Side-chain replacements in an antibody against a Propionibacterium cupin

An aspartate on a strand of the target, a cupin domain protein from Propionibacterium, meets a pair of arginines from the starting antibody Fv. The site also takes in acidic loops and a hydrophobic patch.

Target sequence: MGDGQTTRTENVVRTGIVAELPLVAESIVSRILVDNDLLQVTQFTFGAGQTLSEHTSSRAAVVQVLEGELVFRLNGEDNLLRAGDCLYMAPDTPHSVRAETDCRMALVLVDPQG

Starting design: VH: QVQLQESGPGLVKPSETLSLTCTVSGFTRIDDPDHWVRQAPGKGLEWLGVINFFGQTRYNTPFTSRLTISVDTSKNQFSLKLSSVTAADTAVYYCARAGRRYFEHWGQGTLVTVSS VL: EIVLTQSPDFQSVTPKEKVTITCRASQSVGSSLHWYQQKPDQSPKLLIKHANQLVSGIPSRFSGSGSGTDFTLTINSLEAEDAATYYCQQSFGYPLTFGQGTKLEIK

The predicted pose of the binder on its target:
Amino acid sequence: MGDGQTTRTENVVRTGIVAELPLVAESIVSRILVDNDLLQVTQFTFGAGQTLSEHTSSRAAVVQVLEGELVFRLNGEDNLLRAGDCLYMAPDTPHSVRAETDCRMALVLVDPQG
Amino acid sequence: QVQLQESGPGLVKPSETLSLTCTVSGFTRIDDPDHWVRQAPGKGLEWLGVINFFGQTRYNTPFTSRLTISVDTSKNQFSLKLSSVTAADTAVYYCARAGRRYFEHWGQGTLVTVSS
Amino acid sequence: EIVLTQSPDFQSVTPKEKVTITCRASQSVGSSLHWYQQKPDQSPKLLIKHANQLVSGIPSRFSGSGSGTDFTLTINSLEAEDAATYYCQQSFGYPLTFGQGTKLEIK
């Protein structure tokens, strides 16, 4: 079944994602919305209290919080993000995430070599 | 640096399930997806599928009904199950890591023979 | 599915000669084409990424060129250790696909 796969030359429209991607208590759930050789877009839900431990990515990242509150720890400092807030992470930036509430975010990963 | 190693039975009977595990070691964690690629004896490379840190998968079209890839991040392992195998599934199976859909790190490969 | 067709399938070559291997894609892949070397009983090894970017640690006698549908791997002065099978691979779209391979032997 399709998982958001496209080529960079194809247009993609995804609708109805909130209904397709449920909040699950004590869980992190995700769905790839766009995936090509330039970038990937994934939407996540976090149950309150859920965490992703510290990690890095070789890709540049843009996070946009869509619902709720998330804390991103970047370079040892916590940053609280609420719905509507945006975060850019350069490639290889160590970061971790903690959901303060039930929340939803979008993640765009971009290959720095294009 | 990053090392990948395949493990699992080298002989599988027809109609049974081929099951392999790839253990990833010796690296600083980068959140890049892991792939399975195979090579039948004397043949070329065939991409089977990919899994990311969150367990999301994508499979090559011929394998969508028979292939399951899974991940255990606590053990730095990911696995492949290929059901209903035939002699055509005899191959060297490689696990590989690719941050940008090209394969910088490969396991040594393990031969799996499907034979009665 | 994007089909990659390599040419030639096989070539017997003398050391110090220039070797050219081509890869043609069934549709444009931009610069999302990569080259691998595989020696007998070994796993593949990445040589060239993004059509023309030499991977760190790979000898400078290897080079790549092309974009769109037509790509070339060149070995400027063949060494005996370059006897291997060479594969192109596209990353433009899933499923990821490889060319059928080009085997180089030392004459």
């Amino acid at each position: 079944m399709g998982d958001g796969q496209t080529t960079r030359t194809e247009n993609v429209v995804r609708t109805g994602i909130v209904a397709e991607l449920p909040l699950v208590a004590e869980s992190i759930v995700s769905r790839i919305l766009v995936d090509n050789d330039l970038l990937q877009v994934t939407q996540f839900t976090f149950g309150a209290g859920q965490t992703l431990s510290e990690h890095t990515s070789s890709r540049a990242a843009v996070v946009q919080v869509l619902e709720g509150e998330l804390v991103f720890r970047l370079n040892g400092e916590d940053n609280l993000l609420r719905a509507g807030d945006c975060l850019y992470m350069a490639p290889d930036t160590p970061h971790s995430v903690r959901a303060e509430t039930d929340c939803r975010m979008a993640l765009v990963l971009v290959d720095p070599q294009g | 640096q990053v090392q990948l190693q395949e493990s699992g039975p080298g002989l599988v009977k027809p109609s049974e399930t081929l099951s392999l595990t790839c253990t990833v070691s010796g690296f600083t964690r980068i959140d890049d997806p892991d792939h399975w690629v195979r090579q039948a004896p004397g043949k070329g490379l065939e991409w089977l599928g990919v899994i990311n840190f969150f367990g999301q998968t994508r499979y090559n079209t011929p394998f969508t009904s028979r292939l399951t890839i899974s991940v255990d991040t606590s053990k730095n392992q990911f696995s492949l199950k290929l059901s209903s195998v035939t002699a055509a599934d005899t191959a060297v199976y490689y696990c590989a890591r690719a941050g940008r859909r090209y394969f910088e790190h490969w396991g040594q490969g393990t031969l799996v023979t499907v034979s009665s | 599915e994007i089909v990659l067709t390599q040419s030639p399938d096989f070539q017997s070559v003398t050391p110090k000669e220039k070797v050219t291997i081509t890869c043609r894609a069934s549709q444009s892949v931009g610069s999302s084409l990569h080259w691998y070397q595989q020696k007998p009983d070994q796993s593949p090894k990445l040589l060239i990424k993004h059509a023309n970017q030499l991977v760190s640690g790979i000898p400078s006698r290897f080079s790549g060129s092309g974009s769109g549908t037509d790509f070339t791997l060149t070995i400027n002065s063949l060494e005996a250790e370059d006897a291997a099978t060479y594969y192109c691979q596209q990353s433009f779209g899933y499923p990821l696909t490889f060319g059928q391979g080009t085997k180089l032997e030392i004459k």

Every structure and binding effect described here is computed, not measured. Binder residues carry the label VH or VL, and unlabelled residues are the target's. Numbering runs sequentially along each chain. Each trial modifies the incumbent, the best design so far.

Trial 1. Problem: VL Ser32Tyr replaces a serine hydrogen-bonded to Asp37, and VL Phe92Asp a ring lying against Thr7, Arg8 and Thr9. How does the variant compare with the incumbent? Solution: Its predicted affinity falls short. No reliable pose emerges, and either lost contact could be responsible.

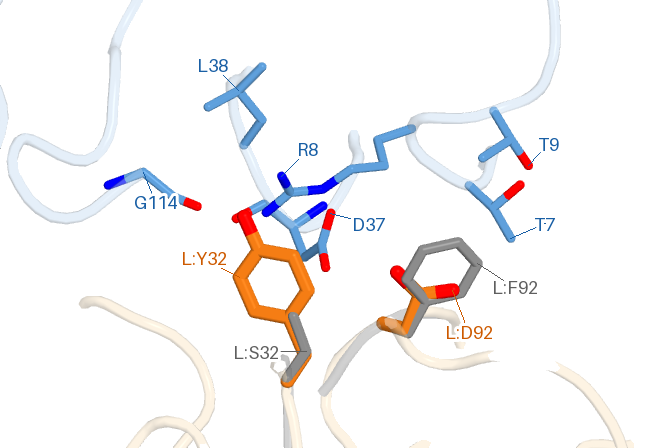
VL Ser32Tyr and VL Phe92Asp overlaid on the incumbent's pose near Thr7, Arg8, Thr9 and Asp37, with old side chains gray, new ones orange and target residues blue. In every panel, a dashed line is a polar contact in that particular model; a bond that most other predictions lack is treated as absent in the text.

Trial 2. Problem: VH Gly99 grazes Arg59, and VL Ser32 bonds to Asp37. After VH Gly99Ile and VL Ser32Arg, how well does the antibody bind? Solution: Less well, by prediction. Its placement is uncertain. Arginine could complement Asp37, but either larger side chain may lack room.

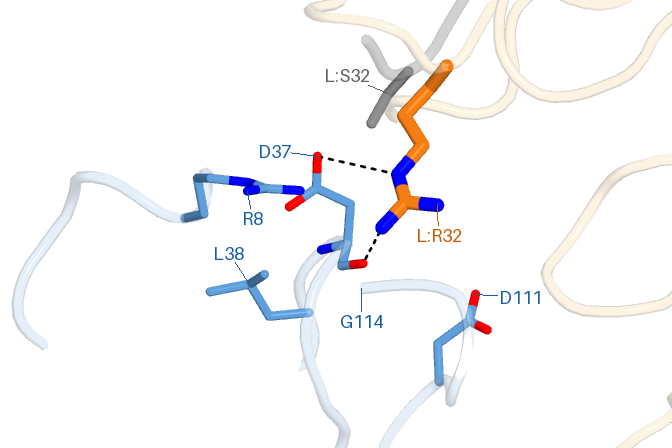
VL Ser32Arg near Arg8, Asp37 and Asp111.

Trial 3. Problem: VL Phe92Ser removes the CDR-L3 ring resting on Thr7, Arg8 and Thr9. Is it tolerated? Solution: No, computed affinity drops. No dependable pose results, but serine is probably too small to cover this target loop.

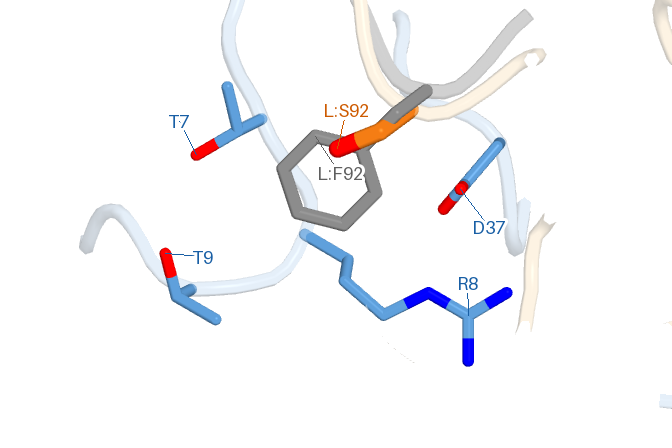
VL Phe92Ser beside Thr7, Arg8 and Thr9.

Trial 4. Problem: VH Gln56, in CDR-H2, touches Ile32 and hydrogen-bonds to the side chain and backbone of Ser30. How does VH Gln56Phe compare with the incumbent? Solution: It matches closely in predicted affinity. The ring keeps Ile32 but loses Ser30, so hydrophobic contact may offset the missing hydrogen bonds. The incumbent stays.

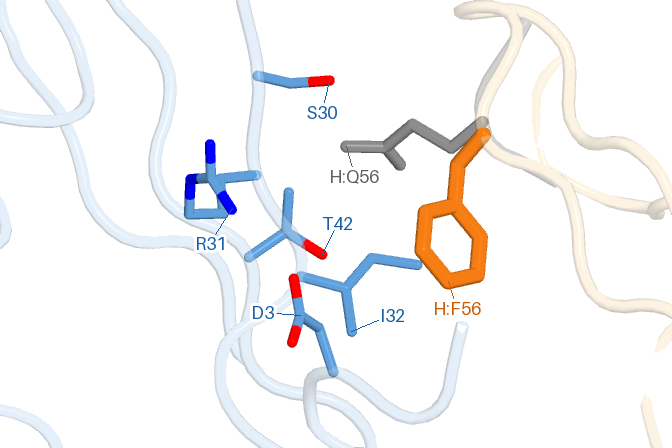
VH Gln56Phe beside Ser30 and Ile32.

Trial 5. Problem: VH Phe54 nestles against Phe44 and Leu52, while VL Ser91 just reaches Asp37. How does binding fare after VH Phe54Ile and VL Ser91Ile? Solution: It is predicted to be far weaker. With no trustworthy pose, one guess is that branched isoleucine fits the hydrophobic patch less well than a flat ring, though the VL replacement may also cost.

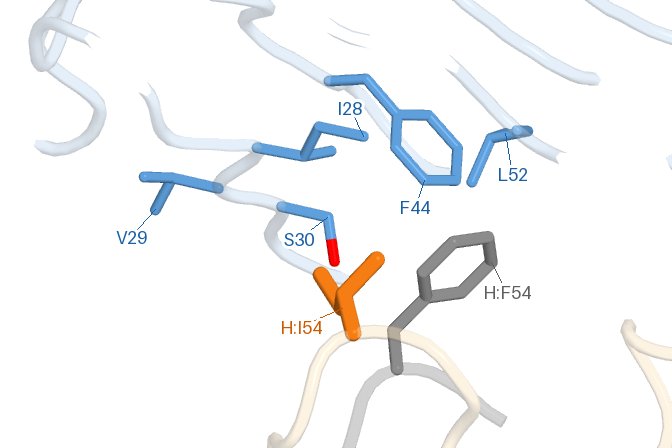
VH Phe54Ile near Phe44 and Leu52.

Trial 6. Problem: VH Phe53 has no lasting target contact, and VL His50 leans on Gln113. Are VH Phe53Val and VL His50Ser tolerated? Solution: No, modelled affinity falls. The pose is unresolved. Serine may lose Gln113, or valine may give CDR-H2 less internal support.

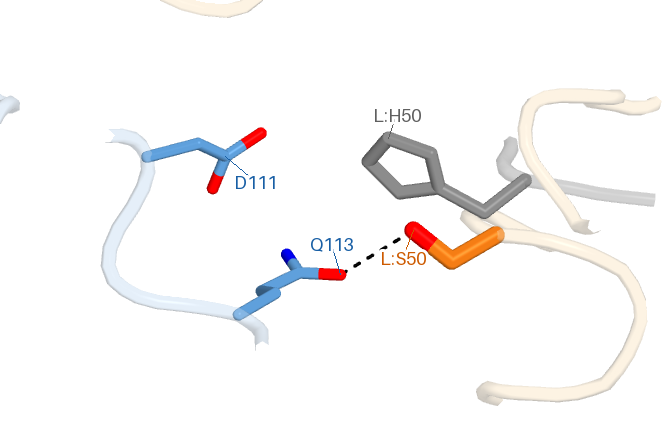
VL His50Ser near Asp111 and Gln113.

Trial 7. Problem: VH Asp32Asn neutralizes a residue brushing Ser58, and VH Phe54Gln replaces the ring against Phe44 and Leu52. Where does the variant stand against the incumbent? Solution: Far below it in predicted affinity. No clear pose forms. A polar amide plausibly suits the hydrophobic patch poorly, although neither replacement is tested alone.

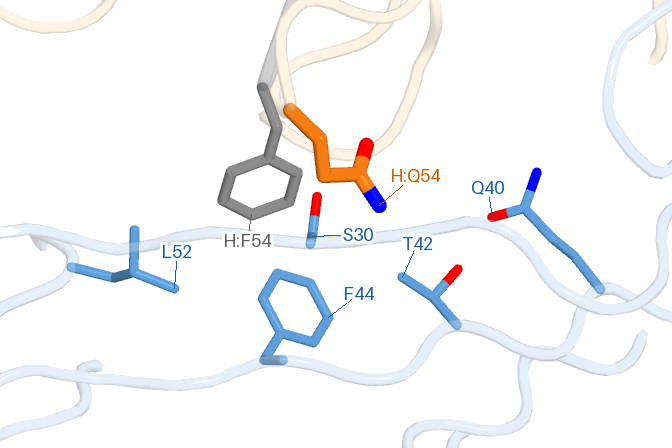
VH Phe54Gln near Thr42, Phe44 and Leu52.

Trial 8. Problem: VH Arg101, in CDR-H3, forms a salt bridge with Asp35, bonds to the backbones of Asp35 and Asn36, and lies along Asn36 and Asp37. How well does VH Arg101Ser bind? Solution: Less well than before, by computation. The geometry is uncertain, but serine presumably lacks the charge and reach for this acidic stretch.

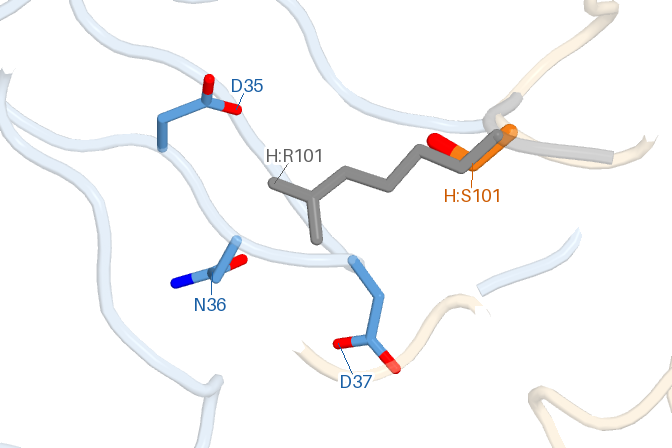
VH Arg101Ser overlaid on the incumbent's pose beside Asp35, Asn36 and Asp37.

Trial 9. Problem: VH Phe54Gly removes the ring on Phe44 and Leu52, and VL His50Asn the ring on Gln113. Is affinity preserved? Solution: No, it is predicted to decline. The complex is not reliably placed, and lost packing at either position could explain the result.

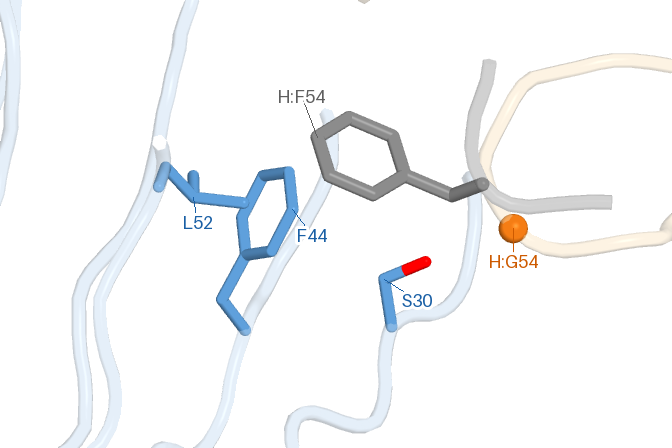
VH Phe54Gly near Ser30, Phe44 and Leu52.

Trial 10. Problem: VH Gly99Pro alters the glycine skimming Arg59, and VL Phe92Glu the ring covering Thr7 to Thr9. How does the pair compare with the incumbent? Solution: It trails in computed affinity. No firm pose is available. Proline may distort CDR-H3, and glutamate may substitute poorly for aromatic packing, even near Arg8.

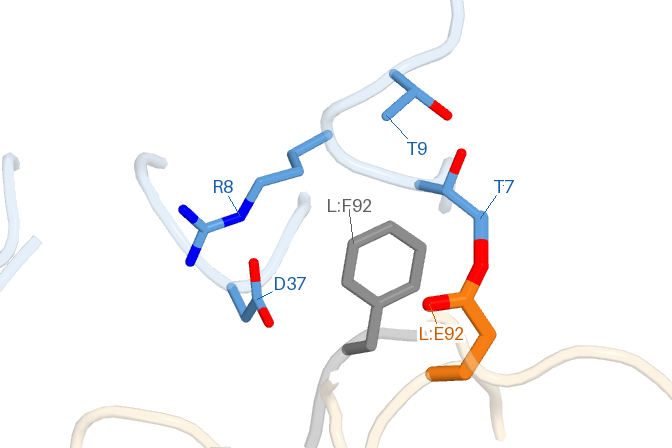
VL Phe92Glu beside Thr7, Arg8 and Thr9.

Trial 11. Problem: VL Ser32 bonds to Asp37, and VL Gly93 lightly contacts Gln5 and Thr7. How strong is binding after VL Ser32His and VL Gly93His? Solution: It is expected to be weaker. The arrangement is unclear, but rings at these small positions may crowd the interface.

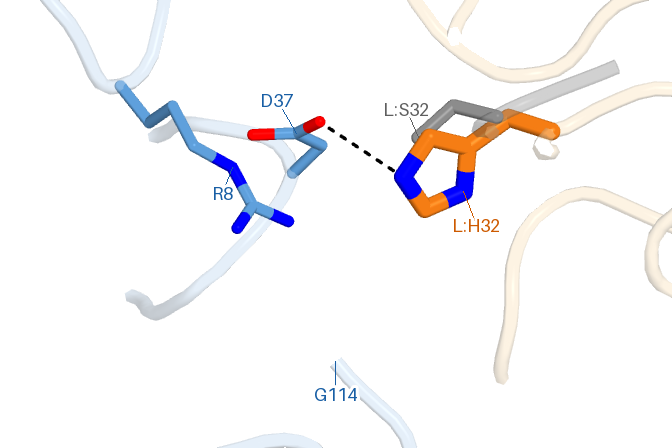
VL Ser32His near Arg8 and Asp37.

Trial 12. Problem: VH Arg58 forms salt bridges with Asp3 and Asp35 and touches Gln5, while VH Arg101 grips Asp35 to Asp37. Are VH Arg58Leu and VH Arg101His tolerated? Solution: No, predicted affinity falls sharply. No convincing pose remains, and losing positive charge around Asp35 is a likely cause.

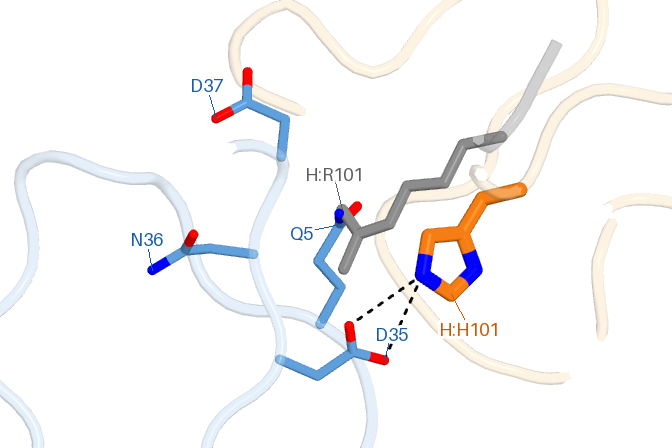
VH Arg101His near Gln5, Asp35, Asn36 and Asp37.

Trial 13. Problem: VH Arg101His alone replaces the arginine along Asp35 to Asp37. How does it compare with the incumbent? Solution: It falls far short in modelled affinity, so this replacement suffices for a large loss. Histidine is shorter and mostly neutral, but without a settled pose, contacts cannot explain why it fares worse than serine.

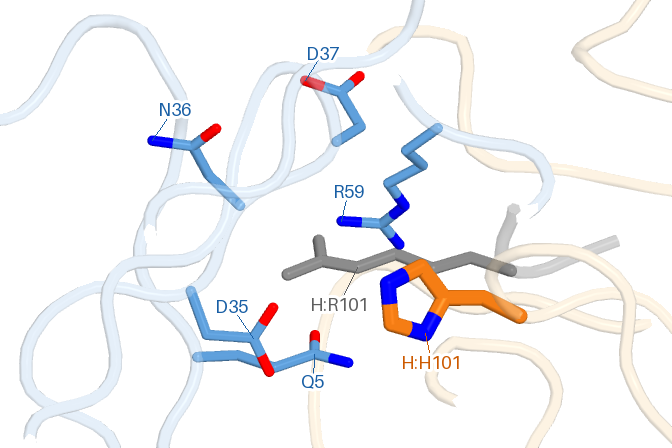
VH Arg101His near Asp35, Asn36, Asp37 and Arg59.

Trial 14. Problem: VH Gln56His replaces the amide that bonds to Ser30 and touches Ile32. How well does this variant bind? Solution: Far better, by prediction, and it becomes the incumbent. Histidine keeps a hydrogen bond to Ser30 and rests on Ile32. Elsewhere, VH Arg101 and VL Tyr94 gain hydrogen bonds to Thr6, while packing on Gln5 is lost. A ring that also hydrogen-bonds may combine the merits of phenylalanine and glutamine.

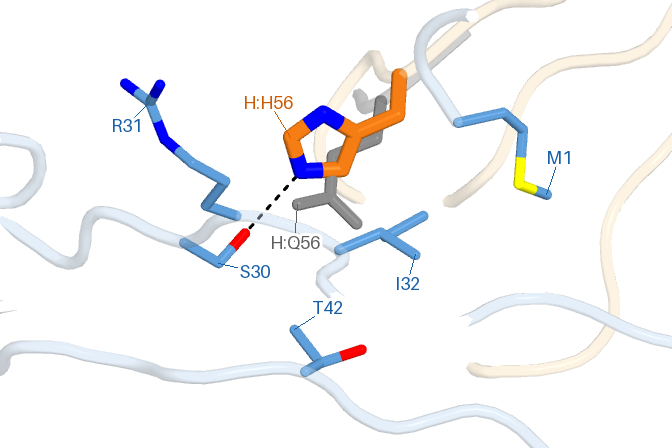
VH Gln56His beside Ser30, Arg31 and Ile32.

Trial 15. Problem: VH Phe54Leu changes the ring against Phe44 and Leu52, and VH Gly99Tyr the glycine grazing Arg59. Are they tolerated? Solution: No, computed affinity decreases. Leucine keeps Phe44 but loses Leu52. Tyrosine touches and hydrogen-bonds to Asp111, while VL His50 leaves Gln113. The lost packing may outweigh the new bond.

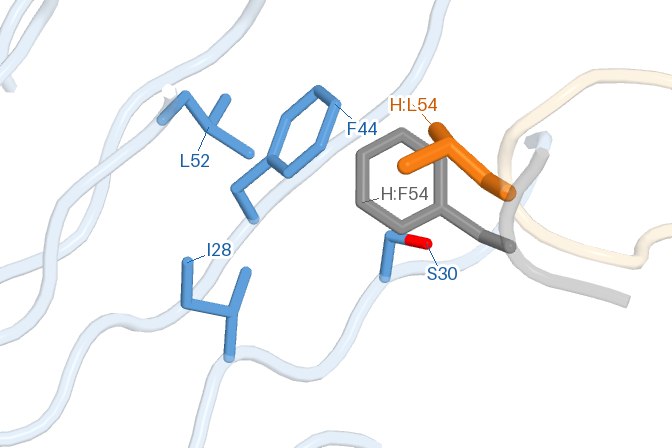
VH Phe54Leu near Phe44 and Leu52.

Trial 16. Problem: VH Arg58 now touches Met1 and Asp3 and bonds to the Gly2 backbone, while VH Arg101 engages Thr6 and Asp35 to Asp37. How does VH Arg58Asn with VH Arg101Tyr compare with the incumbent? Solution: Its predicted affinity is far lower. The pose is doubtful, but neutral side chains probably cannot make up for the Asp35 salt bridge.

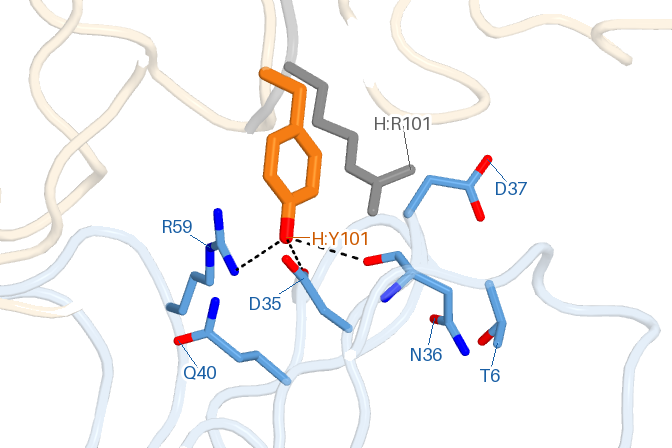
VH Arg101Tyr near Thr6, Asp35 and Asp37.

Trial 17. Problem: VH Arg58Ser and VH Arg101Ser shorten the same arginines, which contact the target's N-terminus and the Asp35 stretch. How does binding fare? Solution: It is predicted to be much weaker. VH Ser58 only brushes Gln5, VH Ser101 bonds to Asp111, and VL Tyr94 shifts from Thr6 to Gln5. New contacts from VH Asp32 to Ser58 and VH Arg100 to Asp37 apparently fail to compensate for releasing Asp35.

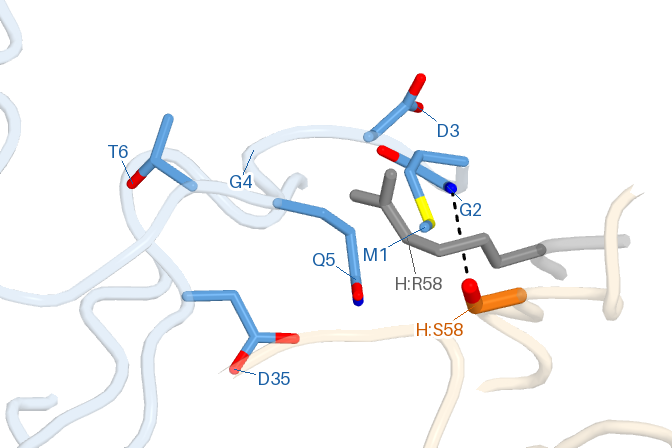
VH Arg58Ser near Met1, Asp3, Gln5 and Asp35.

Trial 18. Problem: VH Pro33 makes no consistent target contact, while VL Tyr94 rests on Thr6 and bonds to it through its own backbone. Are VH Pro33Glu and VL Tyr94Arg tolerated? Solution: Yes, predicted affinity even improves, and both are carried forward. VL Arg94 lies against Asp3 and forms a salt bridge with Asp35, perhaps outweighing the like charge that VH Glu33 brings near Asp35. VH Arg101 loses its Thr6 bond, but in CDR-H1, VH Arg29 gains Ser58 and Asp92, and VH Ile30 bonds backbone to backbone with Thr56. Neither replacement can be credited alone.

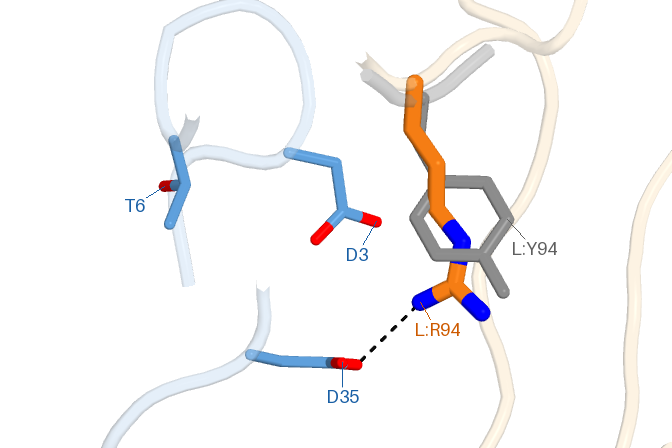
VL Tyr94Arg near Asp3, Thr6 and Asp35.

The best design overall carries VH Pro33Glu, VH Gln56His and VL Tyr94Arg. It is predicted to bind far better than the start, with a confidently modelled interface.

Final design: VH: QVQLQESGPGLVKPSETLSLTCTVSGFTRIDDEDHWVRQAPGKGLEWLGVINFFGHTRYNTPFTSRLTISVDTSKNQFSLKLSSVTAADTAVYYCARAGRRYFEHWGQGTLVTVSS VL: EIVLTQSPDFQSVTPKEKVTITCRASQSVGSSLHWYQQKPDQSPKLLIKHANQLVSGIPSRFSGSGSGTDFTLTINSLEAEDAATYYCQQSFGRPLTFGQGTKLEIK

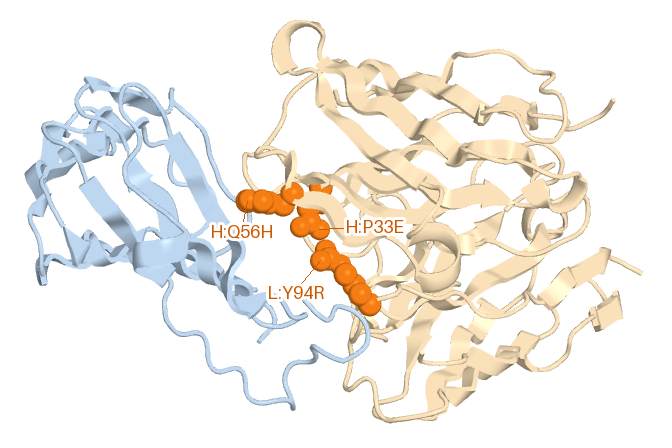
The whole final complex, with the target pale blue, the binder pale orange and side chains that differ from the start as orange spheres.

Against this target, the predictions favor long, positive side chains around Asp35 and Asp3. The evidence is clearest for VH Arg101, while VH Arg58 and VL Arg94 are tested only alongside other replacements. They also favor histidine at VH 56, a polar ring that meets both Ser30 and Ile32, and phenylalanine at VL 92 against Thr7 and Arg8. Paired replacements suggest keeping VH Phe54 on Phe44 and Leu52, VL His50 on Gln113, and VL Ser32 bonded to Asp37.

The changes to avoid, by these predictions, are removing the charge at VH 101, trading the packing rings for small or polar side chains and, less certainly, adding bulk at VL 32 or VH 99.